Antibody variants against an Enterococcus PTS fructose transporter subunit IIB

A histidine, polar and able to donate or accept a hydrogen bond, stands out among the largely hydrophobic residues of this site on the Enterococcus PTS fructose transporter subunit IIB. It lies near the start of a helix, and the binder, an antibody Fv, covers both that helix and the loop leading into it.

Target sequence: MTKIVAVTACIAGIAHTYMAKANLEKFAKKKGLDIKVETQGAMGIENKLSISDVSEADVVIFAVDTNVSERGRFDGKPILTVGTSEVVKDGEETIDEAIALINK

Starting design: VH: QVQLQQSGPRLVRPSQTLSLTCAISGDSINREFSFYSWIRQSPSRGLEWLGRTFRHKGFPNKYAVSVESRITVNPDTSRNQFTLQLNSVTPEDTALYYCAREVIDLETLTEEEYWGQGTLVTVSS VL: QSALTQPASVSGSPGQSITISCTGTSSDIGSYTEVHWYQQHPDKAPKVLLYEDDIRASGVSSRFSGSKSGNTASLTISGLQAEDQADYHCQSILEDDIAVFGGGTKLTVL

Co-folded model of the target and the binder:
Amino acid sequence: MTKIVAVTACIAGIAHTYMAKANLEKFAKKKGLDIKVETQGAMGIENKLSISDVSEADVVIFAVDTNVSERGRFDGKPILTVGTSEVVKDGEETIDEAIALINK
Amino acid sequence: QVQLQQSGPRLVRPSQTLSLTCAISGDSINREFSFYSWIRQSPSRGLEWLGRTFRHKGFPNKYAVSVESRITVNPDTSRNQFTLQLNSVTPEDTALYYCAREVIDLETLTEEEYWGQGTLVTVSS
Amino acid sequence: QSALTQPASVSGSPGQSITISCTGTSSDIGSYTEVHWYQQHPDKAPKVLLYEDDIRASGVSSRFSGSKSGNTASLTISGLQAEDQADYHCQSILEDDIAVFGGGTKLTVL
């Protein structure tokens, strides 16, 4: 089963961080994919991805409007970077783009 | 249907504390991903955002710099309401005060916003 | 005063398009802030028209649209109607989750 890990982070308005997370989870489930989503914000990191979570992932999605904290965790993985607004508007396309990176 | 009902004094003396209450009906103040704000409006300043509390994790309240030393927003879950306390008021605090609630719906990825009716507060001797 | 600059008034005739600007510093309006727009009729609370630069709130006509470029956000009303006569306010959500309002714009439909 394809495994995706993602980071969502929004500077303005807290809502996009959680809306982007929810939409990624929705479309990953719709496509039968495994996903785990970390959020980064004012209170720090929620649902922090473990070393094993990242190691087992086939692709990483950064759904972010700012720099990703502890970005070195993801070195060597294929990474799709998109804004939170793009994910909120079209979560299915975001998932499809991430899958395409796996297949190179 | 969600409604916000404001209450509080309409006249406050300078140097006193202004206290306003916003009661929520039709939903819980503890609804996950809900925001509770106070905004005021005056002819000289227009709309002025004062502060907000957010119902998720232990997120700290945020306050406008102009009032942060004098303001407290307090949720009261037992009464399903939230309050504004503004200390040491002056005539410049005379305004129409609004409470507002924003709720995000993670299934539809939409936001809904509700405003109270407004409370005109006069600060004078 | 407000951190965001709006024109004090704008006017237009029915059927025309008008645009209301909202300008701030790079920290007040930019790539990492989001602008909301509110409509306020006399003696009423403000009502949100647009979230997040360009997303229409539920029930808002497609005649209302928004954009943001550089440090300026814009609200455009096409096909102007008499009921559009109201005050319009921009609000920016800043990087530290502080919100600021513009000074407001009175729209007159002639």

Binder residues are marked HC for the heavy chain or LC for the light chain, and unmarked residues, such as that histidine, His16, belong to the target. Numbering is sequential along each chain. The structures and the effect of every edit are computed, with nothing measured in a laboratory. Each trial is made from and compared with the template, the best design so far.

Trial 1. HC Leu106→Ile alters a CDR-H3 residue that rests against Tyr18, Met19 and Ala22 on the helix. The edit is expected to hurt, and the starting design remains the template. Isoleucine reaches the same residues, but HC His56 loses its hydrogen bond to Glu46. Branching closer to the backbone may shift how the heavy chain sits.

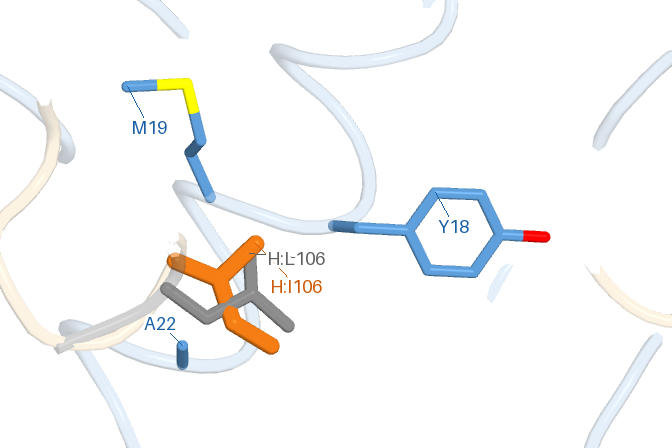
HC Leu106→Ile beside Tyr18, Met19 and Ala22, with the old side chain gray, the new one orange and target residues blue. Here and below, any dashes link polar atoms that lie close in one sampled model; the discussion ignores those that don't recur across predictions.

Trial 2. HC Ile104→Leu in CDR-H3 is paired with LC Glu34→Tyr in CDR-L1. The isoleucine touches Ala15 and Met19, while the glutamate lies against His16 and hydrogen-bonds to it. Predicted affinity increases, and both edits enter the template. Tyrosine keeps the His16 interactions, adds packing on Ala12 and Gly13, and hydrogen-bonds to Asp65. Leucine retains only Ala15, and HC Pro60 eases away from Met43. The tyrosine's wider reach is a plausible source of the gain, though neither edit is tested alone.

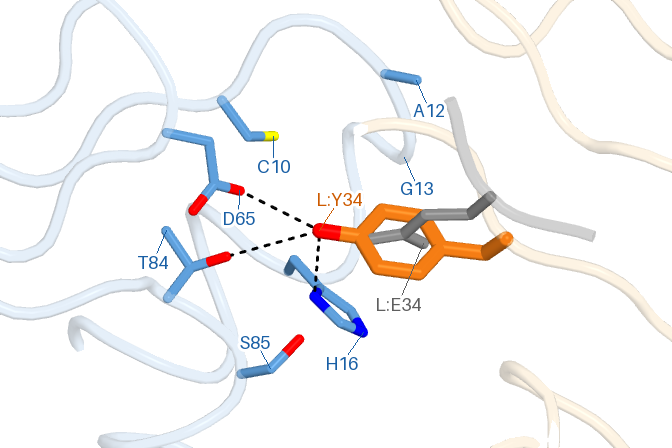
LC Glu34→Tyr with nearby target residues, including Ala12, Gly13, His16 and Asp65.

Trial 3. HC Leu106→Ile is applied to the new template, where leucine still meets Tyr18, Met19 and Ala22. The variant comes out behind in the prediction and is dropped. This time isoleucine holds only Ala22. Since the two side chains are equal in size and similarly hydrophobic, the results on both templates suggest that shape matters here.

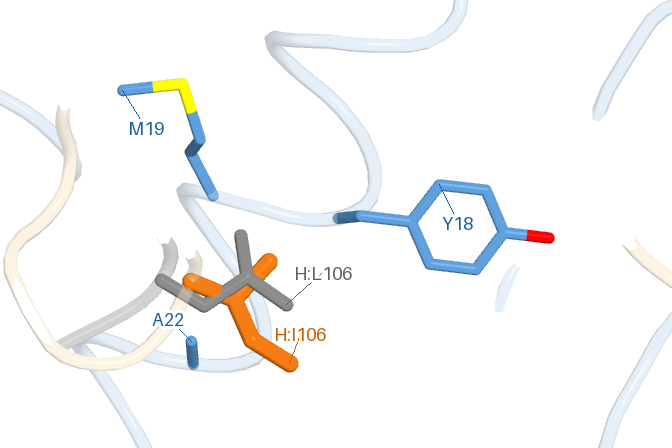
HC Leu106→Ile shown against Tyr18, Met19 and Ala22.

Trial 4. HC Leu106→His replaces the leucine on Tyr18, Met19 and Ala22, and LC Tyr34→Arg replaces the tyrosine that covers Ala12, Gly13 and His16 and hydrogen-bonds to His16 and Asp65. The pair is predicted to be strongly deleterious and is not kept. The binder cannot be placed reliably, so its new contacts are unknown. A polar ring on a hydrophobic patch and a positive charge beside His16 could each be costly.

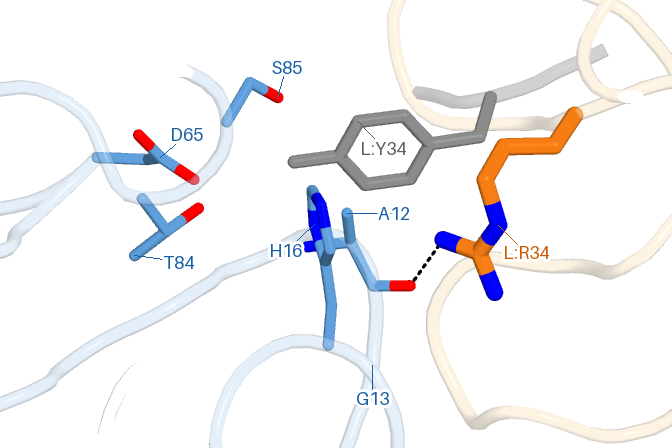
LC Tyr34→Arg among Ala12, Gly13, His16, Asp65, Thr84 and Ser85.

Trial 5. HC Leu109→Tyr changes a CDR-H3 contact with Met19 and Asn23, while LC Tyr34→Phe removes the hydroxyl that bonds to His16 and Asp65. Predicted affinity decreases, leaving the template as it is. The new tyrosine sits on Ala22 and Lys26, and HC Leu106 also lets go of Met19. Phenylalanine packs against Cys10, Ala12 and His16 without hydrogen bonds. Either the uncovered methionine or the missing hydroxyl could account for the decline.

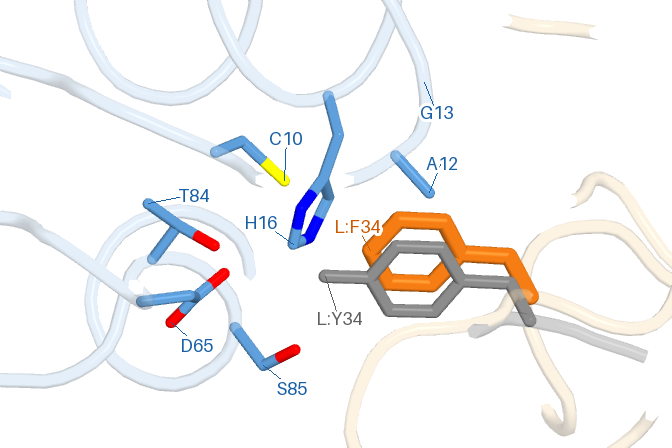
LC Tyr34→Phe with target residues including Cys10, Ala12, His16 and Asp65.

Trial 6. HC His56→Phe and HC Lys57→Val change neighbours in CDR-H2. The histidine leans on Tyr18 and hydrogen-bonds to it and to Glu46, and the lysine lies along Glu46. This variant falls far behind in the prediction and is set aside. Neither new side chain finds a stable contact with the target. The likely reason is that nonpolar groups offer the Glu46 carboxylate no partner, although each edit's share is unknown.

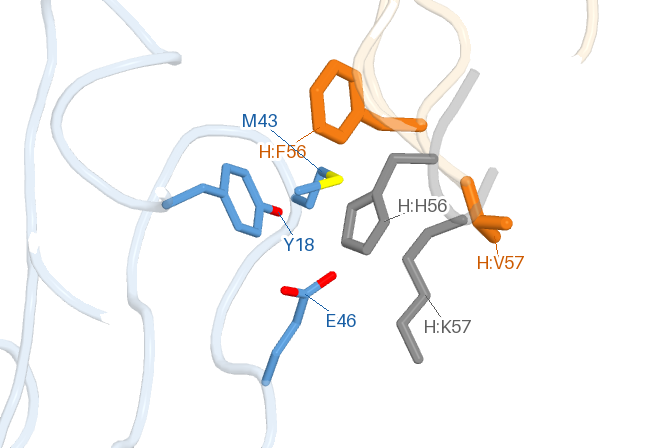
HC His56→Phe and HC Lys57→Val near Tyr18, Met43 and Glu46.

Trial 7. HC Pro60→Thr edits a CDR-H2 residue that only grazes Met43. It is predicted to be beneficial and joins the template. Threonine makes just faint contact with Ala42 and Met43. Nearby, HC Phe54 gains packing on Tyr18, while HC His56 loses its hydrogen bond to that residue, HC Lys57 its packing on Glu46, and HC Phe59 its contact with Ile14. These contacts do not explain the gain, but removing proline's backbone constraint may let the loop settle differently.

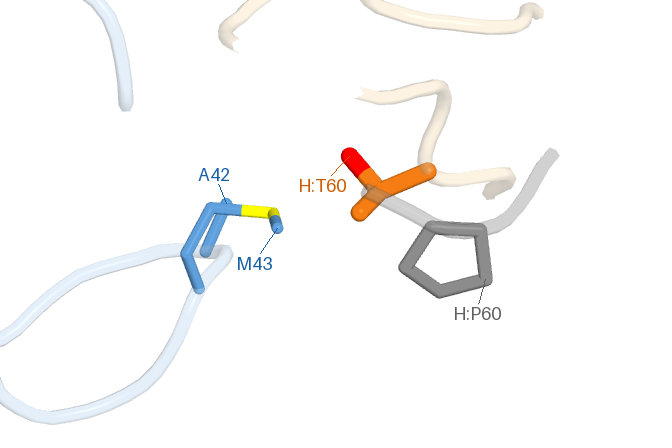
HC Pro60→Thr next to Ala42 and Met43.

Trial 8. HC Phe35→Trp enlarges a CDR-H1 residue touching Ile14 and Ala15, and HC Leu104→Phe enlarges another partner of Ala15. Together they are expected to hurt, so neither is carried forward. Tryptophan keeps only Ala15, phenylalanine moves onto Met19, and HC Phe54 loses Tyr18. The space around Ala15 may be too tight for both larger rings at once.

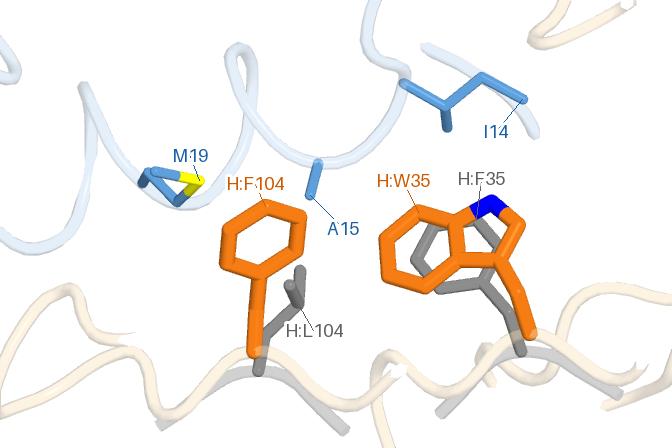
HC Phe35→Trp and HC Leu104→Phe around Ile14, Ala15 and Met19.

Trial 9. LC Glu95→Ile removes a charge from the CDR-L3 position that lies against Ile11. The edit is predicted to be neutral, and the template keeps glutamate. Isoleucine also touches Ile11. Elsewhere HC Phe54 picks up Met43 and LC Tyr34 picks up Ala12, while LC Asp97 loses a hydrogen bond to the Gly13 backbone. Ile11 seems to accept the carbon atoms of either side chain.

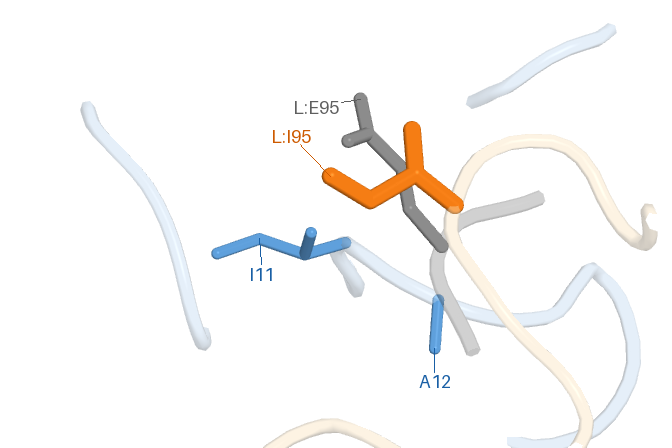
LC Glu95→Ile beside Ile11 and Ala12.

Trial 10. LC Leu94→Thr puts a smaller, polar residue where CDR-L3 brushes Ile11, Ala12 and Gly13. Predicted affinity is essentially unchanged, and leucine stays. Threonine skims Ala12 and Gly13, so there is probably little packing to gain or lose in this exchange.

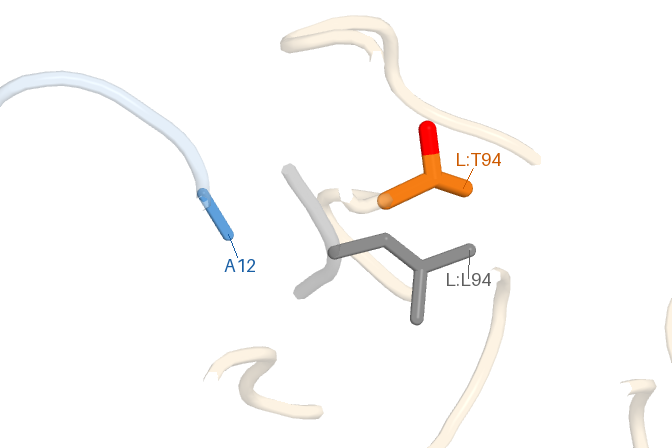
LC Leu94→Thr shown with Ala12.

Trial 11. HC Lys57→Arg exchanges the residue that forms a salt bridge with Glu46. The variant comes out level in the prediction and is not adopted. Arginine makes the same bridge, suggesting that either long, positively charged side chain serves here.

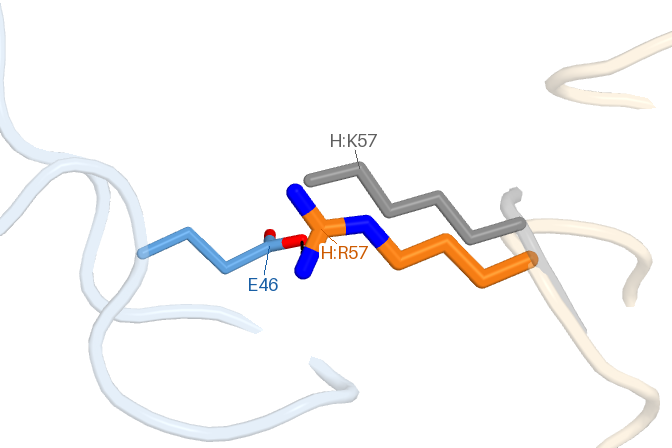
HC Lys57→Arg opposite Glu46.

Trial 12. LC Leu94→Gly removes the side chain at the position lightly touching Ile11, Ala12 and Gly13. This is expected to make little difference, and the template stands. Glycine remains marginally in touch with Ile11 and Ala12, while LC Glu95 slips off Ile11. Taken with the threonine variant, this implies that the leucine side chain contributes little.

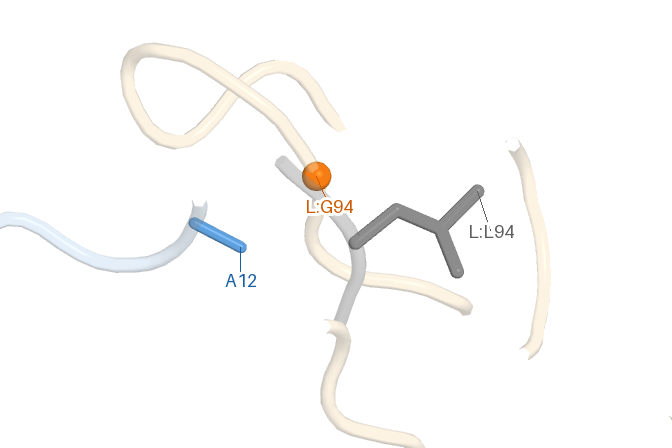
LC Leu94→Gly shown with Ala12.

Trial 13. HC Leu104→Gly removes the CDR-H3 side chain resting on Ala15. Predicted affinity decreases sharply, and the edit is discarded. No dependable arrangement of the complex emerges from which to read contacts. Glycine probably leaves a cavity over the small alanine and may also make the loop more flexible.

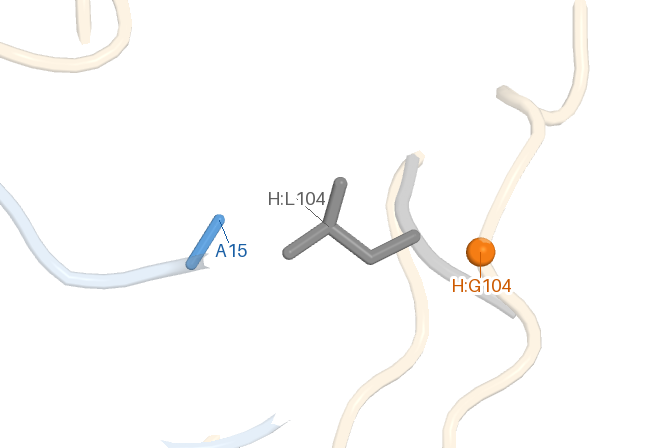
HC Leu104→Gly beside Ala15.

Trial 14. HC His56→Ser shortens the residue that packs against Tyr18 and hydrogen-bonds to Glu46, and LC Ile93→Leu reshapes a CDR-L3 residue at the fringe of Ala12 and Gly13. The combination is predicted to be deleterious and is left out. Serine only brushes Met43, and the HC Lys57 salt bridge disappears, while leucine keeps the same faint contacts. New packing of HC Thr60 on Met43, HC Glu111 on Met19 and LC Tyr34 on Ala12 apparently does not compensate. The loosened hold on Glu46 is a likely cause, but the edits are not separated.

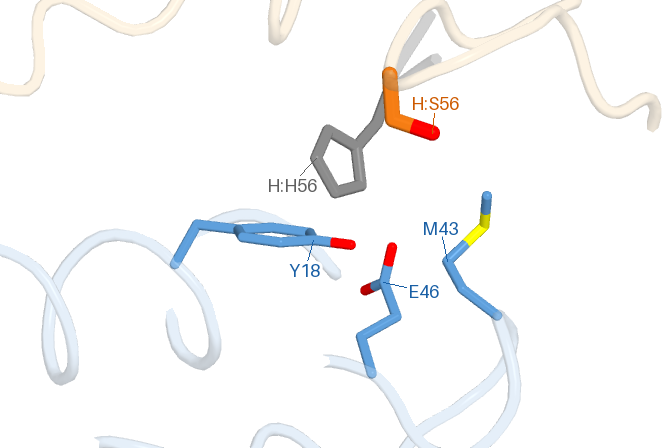
HC His56→Ser near Tyr18, Met43 and Glu46.

Trial 15. HC Leu104→Ile returns the Ala15 contact to its starting residue, and LC Ile93→Thr adds a hydroxyl at the position skirting Ala12 and Gly13. The variant comes out ahead in the prediction and becomes the template. Isoleucine spans Ala15 and Met19, while threonine stays in light contact with the loop. HC Lys57 also gains packing on Glu46, and LC Tyr34 on Ala12. Fuller coverage of Met19 may contribute, as may a smaller, more polar residue beside the loop, so the credit belongs to the pair.

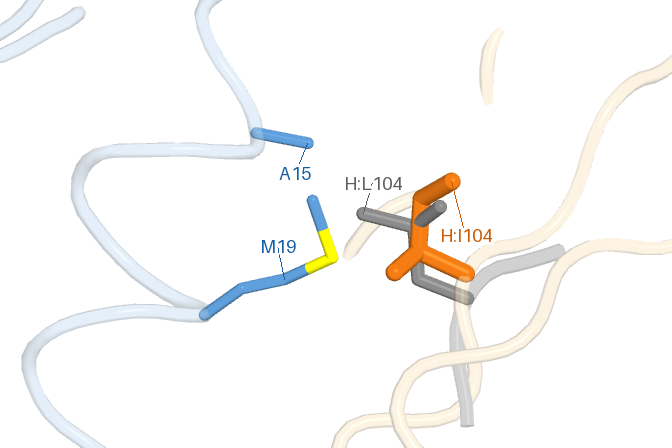
HC Leu104→Ile with Ala15 and Met19.

The best design overall carries HC Pro60→Thr, LC Glu34→Tyr and LC Ile93→Thr, and it comes out far ahead of the start in the prediction, with a confidently modelled interface.

Final design: VH: QVQLQQSGPRLVRPSQTLSLTCAISGDSINREFSFYSWIRQSPSRGLEWLGRTFRHKGFTNKYAVSVESRITVNPDTSRNQFTLQLNSVTPEDTALYYCAREVIDLETLTEEEYWGQGTLVTVSS VL: QSALTQPASVSGSPGQSITISCTGTSSDIGSYTYVHWYQQHPDKAPKVLLYEDDIRASGVSSRFSGSKSGNTASLTISGLQAEDQADYHCQSTLEDDIAVFGGGTKLTVL

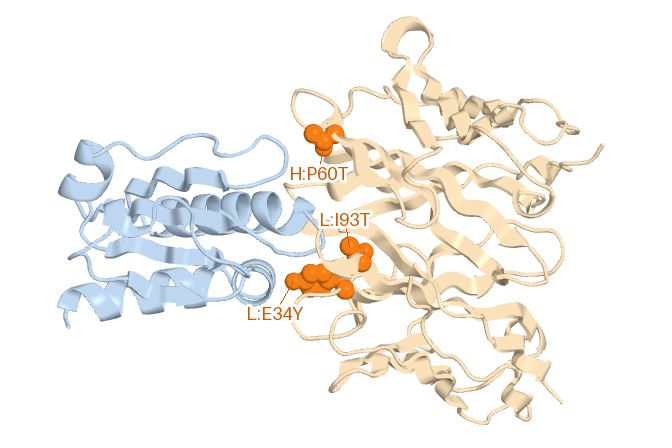
The whole final complex, with the target pale blue, the binder pale orange and side chains that differ from the start as orange spheres.

The predictions favor a close hydrophobic fit along the helix. HC Phe33, HC Phe35 and HC Phe54 cover Ile14, Ala15 and Tyr18, while aliphatic HC Ile104, HC Leu106 and HC Leu109 surround Met19. At His16 they favor hydrogen-bonding partners, here LC Glu52 and LC Tyr34, which also bonds to Ser85 in the final model. Glu46 is served by HC His56 and a positive charge at HC position 57, and LC Asp97 holds the backbone of Gly13 and Ile14. Threonine is preferred to proline at HC position 60, while LC positions 94 and 95 tolerate the changes tried.

The predictions argue against glycine at HC position 104 and isoleucine at HC position 106. On the less certain evidence of paired edits, they also disfavor crowding Ala15 with larger rings, replacing the leucines around Met19 with polar aromatics, giving up the tyrosine at His16, and stripping Glu46 of its polar partners.